# Designing a nanobody against NEDD8

The target is the ubiquitin-like protein NEDD8 from leotiomyceta.

Target sequence: MLIKVRTLTGKEIELDIESDYKVSQIKEKVEEKEGIPPVQQRLIYGGKQMVDDKTASEYQLEGGATLHLVLALRGGC

Starting nanobody, numbered sequentially along the chain: QVQLQESGGGLVQAGGSLRLSCAASGSSFKILYMGWYRQAPGKQRELVAAIFIDGETVYANSVKGRFTISRDNAANTVYLQMNSLKPEDTAVYYCNVEVLSRSRGIGDYWGQGTQVTVSS

Here is the predicted structure of the unmutated complex.
Amino acid sequence: MLIKVRTLTGKEIELDIESDYKVSQIKEKVEEKEGIPPVQQRLIYGGKQMVDDKTASEYQLEGGATLHLVLALRGGC
Amino acid sequence: QVQLQESGGGLVQAGGSLRLSCAASGSSFKILYMGWYRQAPGKQRELVAAIFIDGETVYANSVKGRFTISRDNAANTVYLQMNSLKPEDTAVYYCNVEVLSRSRGIGDYWGQGTQVTVSS
């Protein structure tokens, strides 16, 4: 299924994922396109911050879904 | 460095209202993202509401229609208006802000938390 990830600056990237993908695998796909390590990614969908070991189907992702990418940086250290 | 000051929490009866505020201060920065999270005892921290740089808002399903996030860009302040409060809304509420600064790039900052308690 094709989904979109919207970054903090408003850029949208398109990912091709399967419904049984874990969120950690989705974050790996984001890294491939944006160079952001999964540990620095916070994905928001359906009013929830997505949890790494849950699957796309557990969040009811469908084709055309938009996820929001927020950065989980270790600030200032 | 960015500093966050949270306020507006407290004790309220079910059906009541509270308004949370989170003011960001510091030298030259642009706010990219502001959000409210909450954590009840023994539970994981969860997203409550967020507002993005373009003004788009996101709400947890459990608070849609009851809570409203808004911002005052001139004051670098985010607000969470909480109406029709329920006992299950009891939690520590945390402000989260992502900023862009010319000297430091993107930074992620969290407030210290403010307690909201809703009695039945």

All structures and effects on binding described here are computed predictions, not measurements.

## Round 1: F52E/Y59T

In our computational screen, F52E/Y59T is predicted to weaken binding greatly relative to the starting design. In CDR2, F52 rests against target H68, while Y59 only grazes target G47. The variant has no reliable pose. Trading an aromatic ring for a carboxylate may spoil the packing on H68, but either mutation could be responsible.

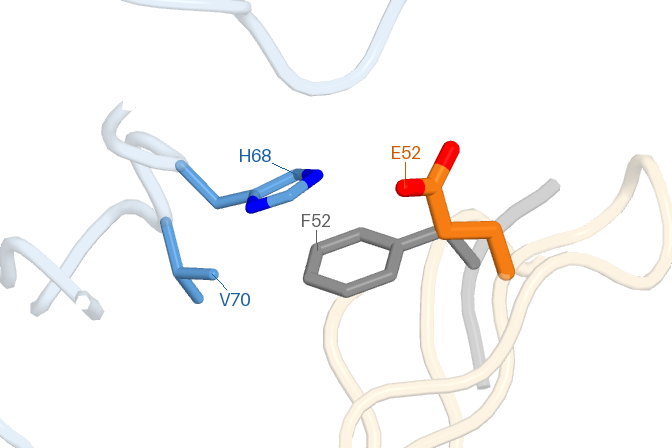
F52E is overlaid on the earlier pose near target H68 and V70, with the old side chain gray, the new one orange and target residues blue. These views use one predicted model apiece and draw its polar contacts as dashes; the description keeps to bonds found in a majority of the models.

## Round 2: E98W

Introducing E98W is expected to lower binding. E98, in CDR3, packs against target L8, V70 and L71, forms a salt bridge with target R42 and hydrogen-bonds to the L71 backbone. The variant cannot be placed with confidence, perhaps because the bulky indole fits poorly where a slender polar side chain sat.

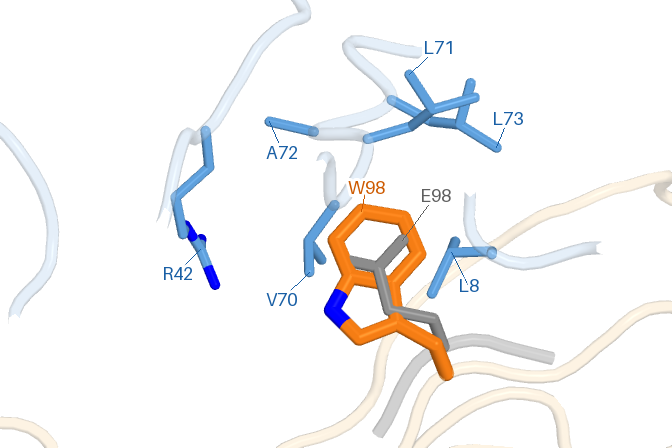
E98W is shown with target L8, R42, V70, L71, A72 and L73.

## Round 3: I106L

I106L is likely a wash. I106, in CDR3, packs against target L71 and L73, whereas leucine only brushes them, and binder E98 loses its hydrogen bond to the L71 backbone. These losses do not show in the outcome, and the starting design remains the running best.

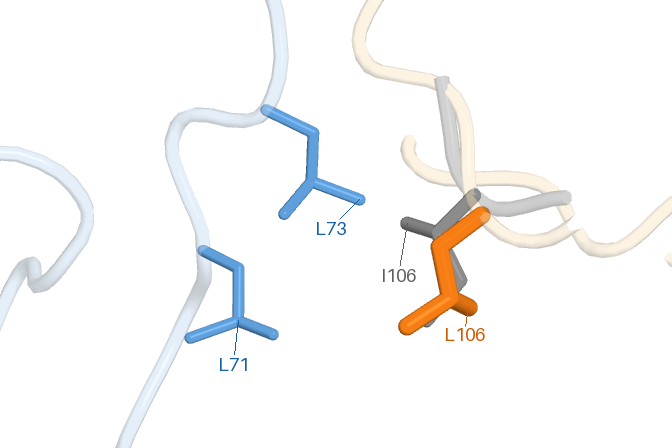
I106L is shown with target L71 and L73.

## Round 4: D108R

D108R is predicted to weaken binding. D108, in CDR3, forms a salt bridge with target R42 and lies against target L73. No dependable pose emerges for the variant. Reversing the charge would set one arginine against another, plausibly replacing attraction with repulsion.

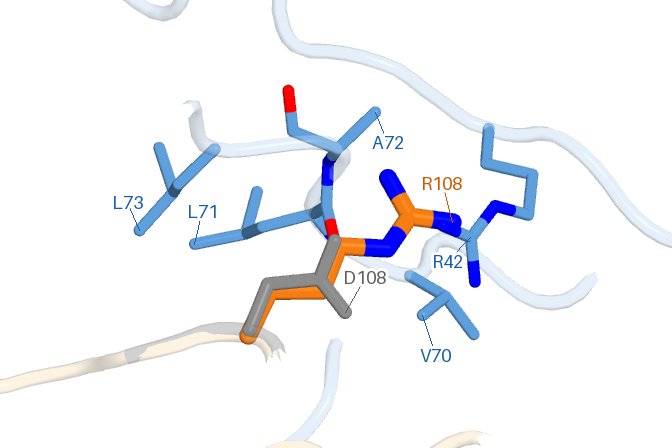
D108R is overlaid on the earlier pose with target R42, V70, L71, A72 and L73.

## Round 5: D54A/V58A

Introducing D54A/V58A is expected to lower binding. In CDR2, D54 forms a salt bridge with target R6, and V58 lightly touches target I44, G47 and H68. The variant's placement is uncertain. Alanine cannot make the salt bridge and offers less nonpolar surface than valine, but the two costs cannot be separated here.

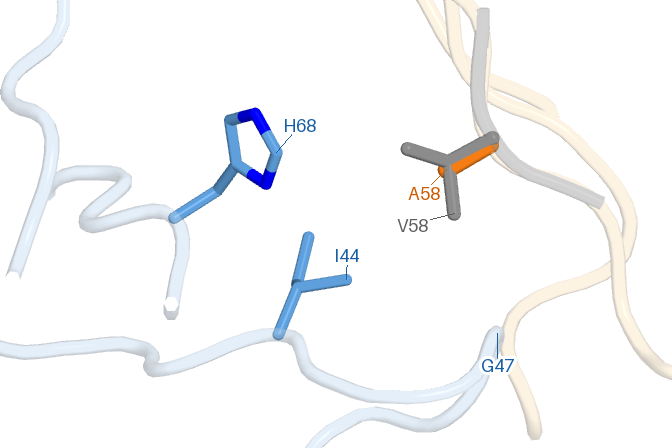
V58A is overlaid on the earlier pose with target I44, G47 and H68.

## Round 6: E56R

E56R is likely a setback. E56, also in CDR2, makes a second salt bridge to target R6 and a hydrogen bond to target H68. The variant has no trustworthy pose. Arginine removes the negative charge that suits R6 and may repel it as well.

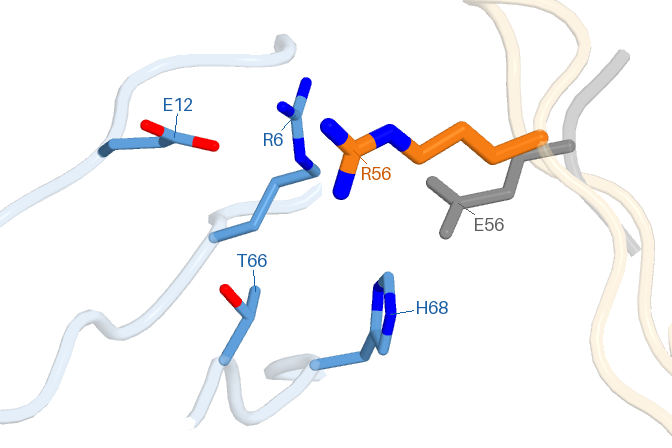
E56R is shown with target R6, E12, T66 and H68.

## Round 7: E56F

In the screen, E56F is predicted to weaken binding. The pose is again unresolved, and phenylalanine can reproduce neither the salt bridge to target R6 nor the hydrogen bond to target H68. Since a neutral and a positive replacement both fare worse, losing the carboxylate is the simplest shared explanation.

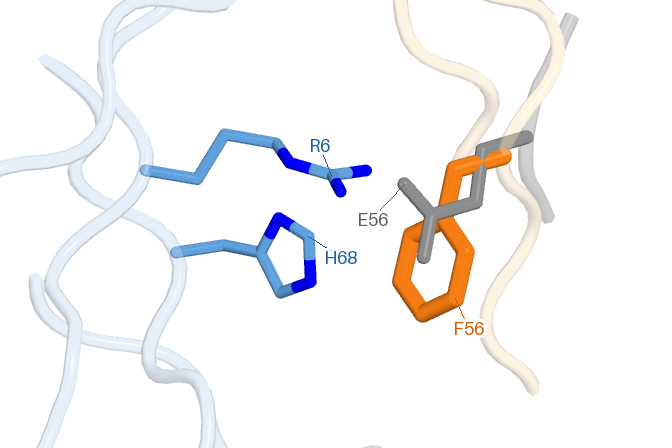
E56F is shown with target R6 and H68.

## Round 8: Y59E/E98Q

Introducing Y59E/E98Q is expected to raise binding greatly. E59 skims target G47, just as tyrosine did. Q98 keeps its packing on target L71 and the hydrogen bond to that residue's backbone, but gives up the salt bridge to target R42 and the packing on target L8 and V70. Elsewhere, binder I53 gains contact with target T9, binder I106 reaches target L8, and binder D108 loses its salt bridge to R42.

A large gain despite two lost salt bridges is not readily explained by the contacts. The neutral amide may sit more comfortably beside nonpolar residues, but neither mutation is tested alone. Both are carried forward in the new running best.

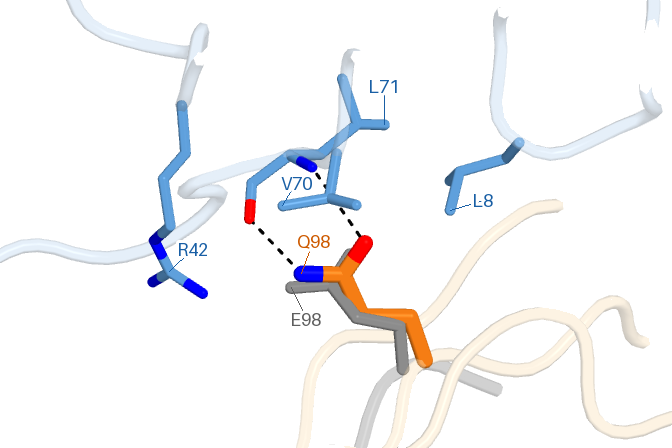
E98Q is shown with target L8, R42, V70 and L71.

## Round 9: F52Y/E59L

F52Y/E59L is likely a major setback. In the running best, F52 packs against target I44 and H68, and E59 has only slight contact with target G47. The variant yields no convincing pose. The added hydroxyl may be hard to accommodate, or the charge at binder position 59 may matter. As in round 1, both positions change together, so the cause stays open.

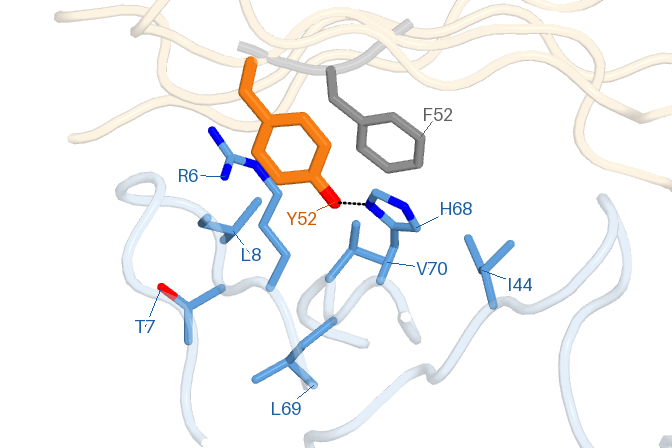
F52Y is shown with target R6, T7, L8, I44, H68, L69 and V70.

## Round 10: I53P

I53P is predicted to weaken binding. I53, in CDR2, packs against target T9. Proline contacts target L8 instead, while binder Y33 loses its own packing on L8. The rigid ring may fit this loop less well than isoleucine does, disturbing a neighboring contact.

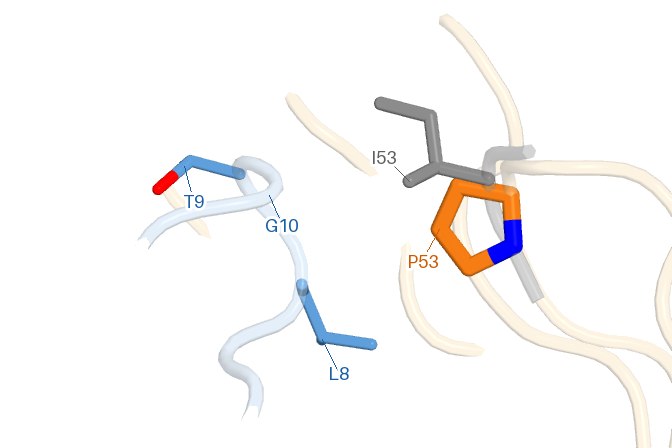
I53P is shown with target L8, T9 and G10.

## Round 11: N96K

Introducing N96K is expected to lower binding sharply. N96, in CDR3, hydrogen-bonds to target R42. The variant cannot be positioned reliably. Lysine is longer and positively charged, so it probably makes a poor neighbor for that arginine.

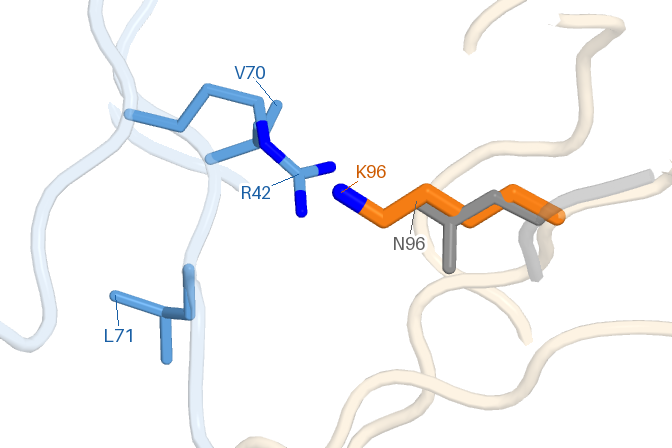
N96K is overlaid on the earlier pose with target R42, V70 and L71.

## Round 12: I53L

I53L is likely a setback. Leucine packs against target T9 just as isoleucine does, so the contacts do not explain the result. Isoleucine's branch close to the backbone may help shape the loop in a way that neither leucine nor proline can.

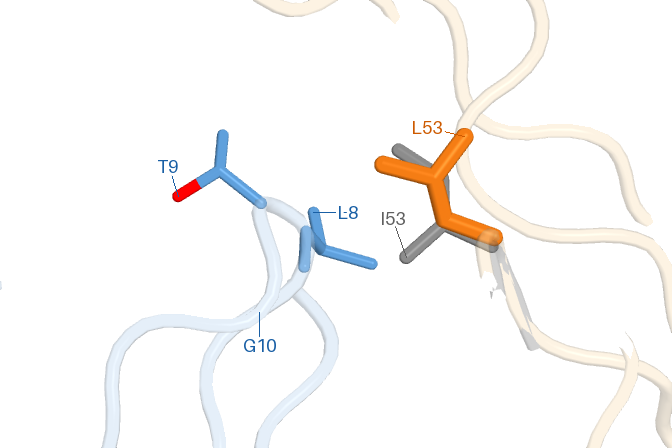
I53L is shown with target L8, T9 and G10.

## Round 13: Q98M/D108Y

In the screen, Q98M/D108Y is predicted to weaken binding greatly. In the running best, Q98 and D108 hydrogen-bond to the backbone of target L71 and L73, respectively, and each packs against the same residue. The variant has no credible pose. Methionine lacks the amide and tyrosine is far bulkier than aspartate, so either could disrupt this polar grip on the target's C-terminal segment.

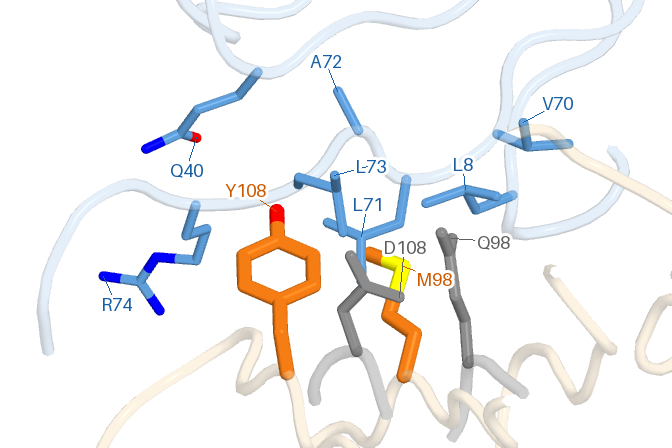
Q98M and D108Y are shown with target L8, Q40, V70, L71, A72, L73 and R74.

## Round 14: D108E

Introducing D108E is expected to raise binding. Like aspartate, E108 packs against target L73 and hydrogen-bonds to its backbone. It also restores the salt bridge to target R42 and adds a hydrogen bond to the backbone of target R74, although binder N96 loses its hydrogen bond to R42. The extra methylene apparently lets one carboxylate reach both the arginine and the target's tail. D108E joins Y59E/E98Q in the running best.

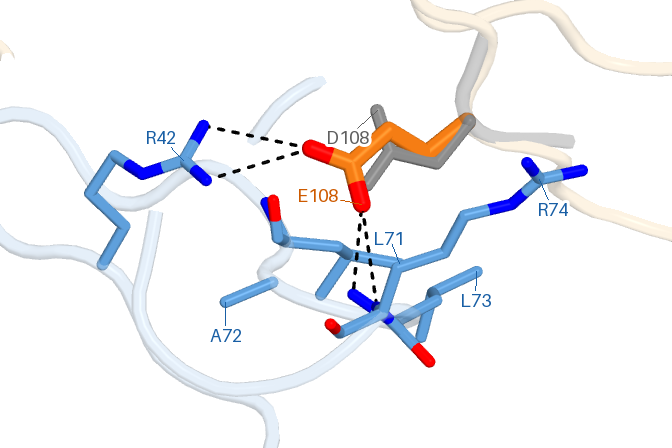
D108E is shown with target R42, L71, A72, L73 and R74.

## Round 15: I53R

I53R is likely a setback. Arginine keeps the packing on target T9 and adds a hydrogen bond to its backbone, but binder F52 loses contact with target I44. The new bond does not appear to compensate, consistent with isoleucine supporting the local loop shape.

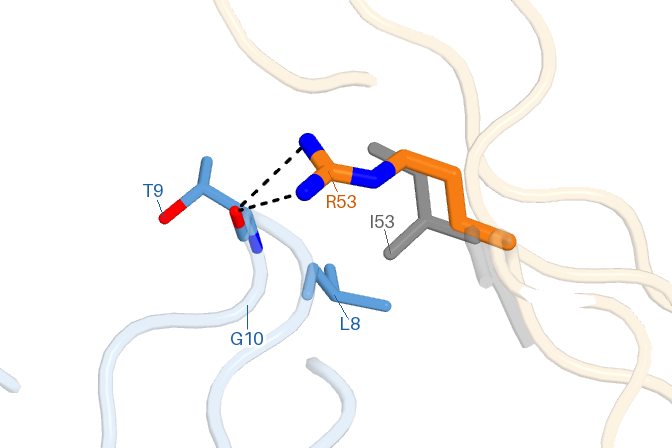
I53R is shown with target L8, T9 and G10.

## Round 16: N96S

N96S is predicted to weaken binding greatly. N96 now only grazes target R42, and serine makes no persistent target contact. Elsewhere, binder L47 loses its packing on target K48, and binder F52 on target I44. With both a longer and a shorter replacement faring badly, asparagine may help organize the interface beyond its own slight contact.

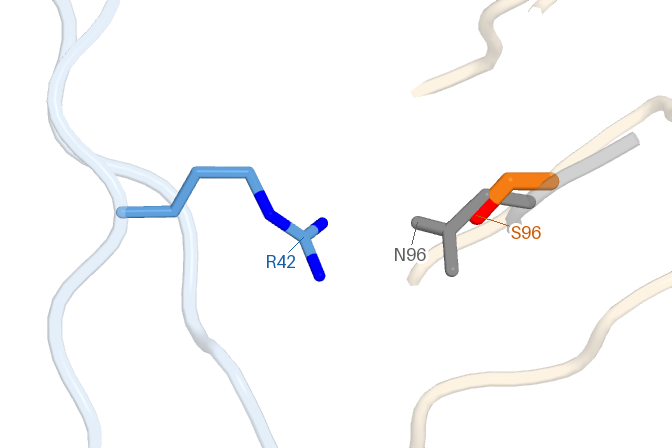
N96S is shown with target R42.

## What the predictions favor against NEDD8

The best design overall carries Y59E/E98Q/D108E. It is predicted to bind much better than the starting nanobody, with a moderately confident interface.

Final sequence: QVQLQESGGGLVQAGGSLRLSCAASGSSFKILYMGWYRQAPGKQRELVAAIFIDGETVEANSVKGRFTISRDNAANTVYLQMNSLKPEDTAVYYCNVQVLSRSRGIGEYWGQGTQVTVSS

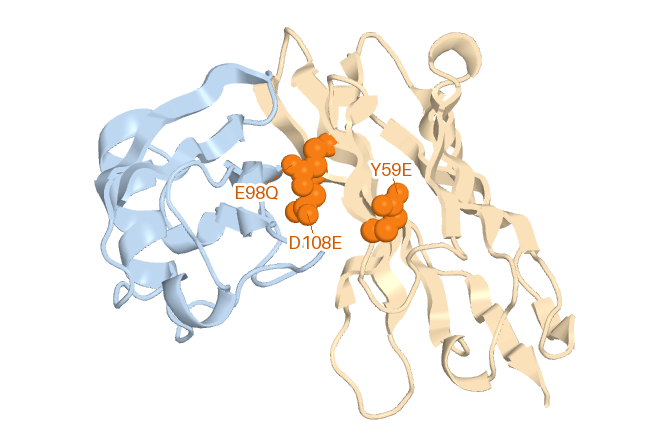
The whole final complex is shown with the target pale blue, the binder pale orange and side chains that differ from the start as orange spheres.

The modelled interface covers the target's hydrophobic patch of L8, I44 and V70 with binder L32, Y33, L47, F52 and I106. Binder framework residues Y37 and W110 rest against target R42 and R74, respectively. Of these positions, only 52 and 106 are varied, and 106 tolerates leucine. Next to F52, binder position 53 favors isoleucine against target T9 over proline, leucine or arginine.

Around the patch, the predictions favor acidic side chains facing the target's arginines: binder D54 and E56 for R6, and binder E108 for R42, where glutamate also reaches the backbone of target L73 and R74. Binder Q98 hydrogen-bonds to the backbone of target L71, though its benefit is seen only together with E59. Binder position 96 favors asparagine.

The predictions argue against positive charges facing target R6 or R42, bulky aromatics at binder positions 56 and 98, and shortening binder N96 to serine, however small its direct contact appears.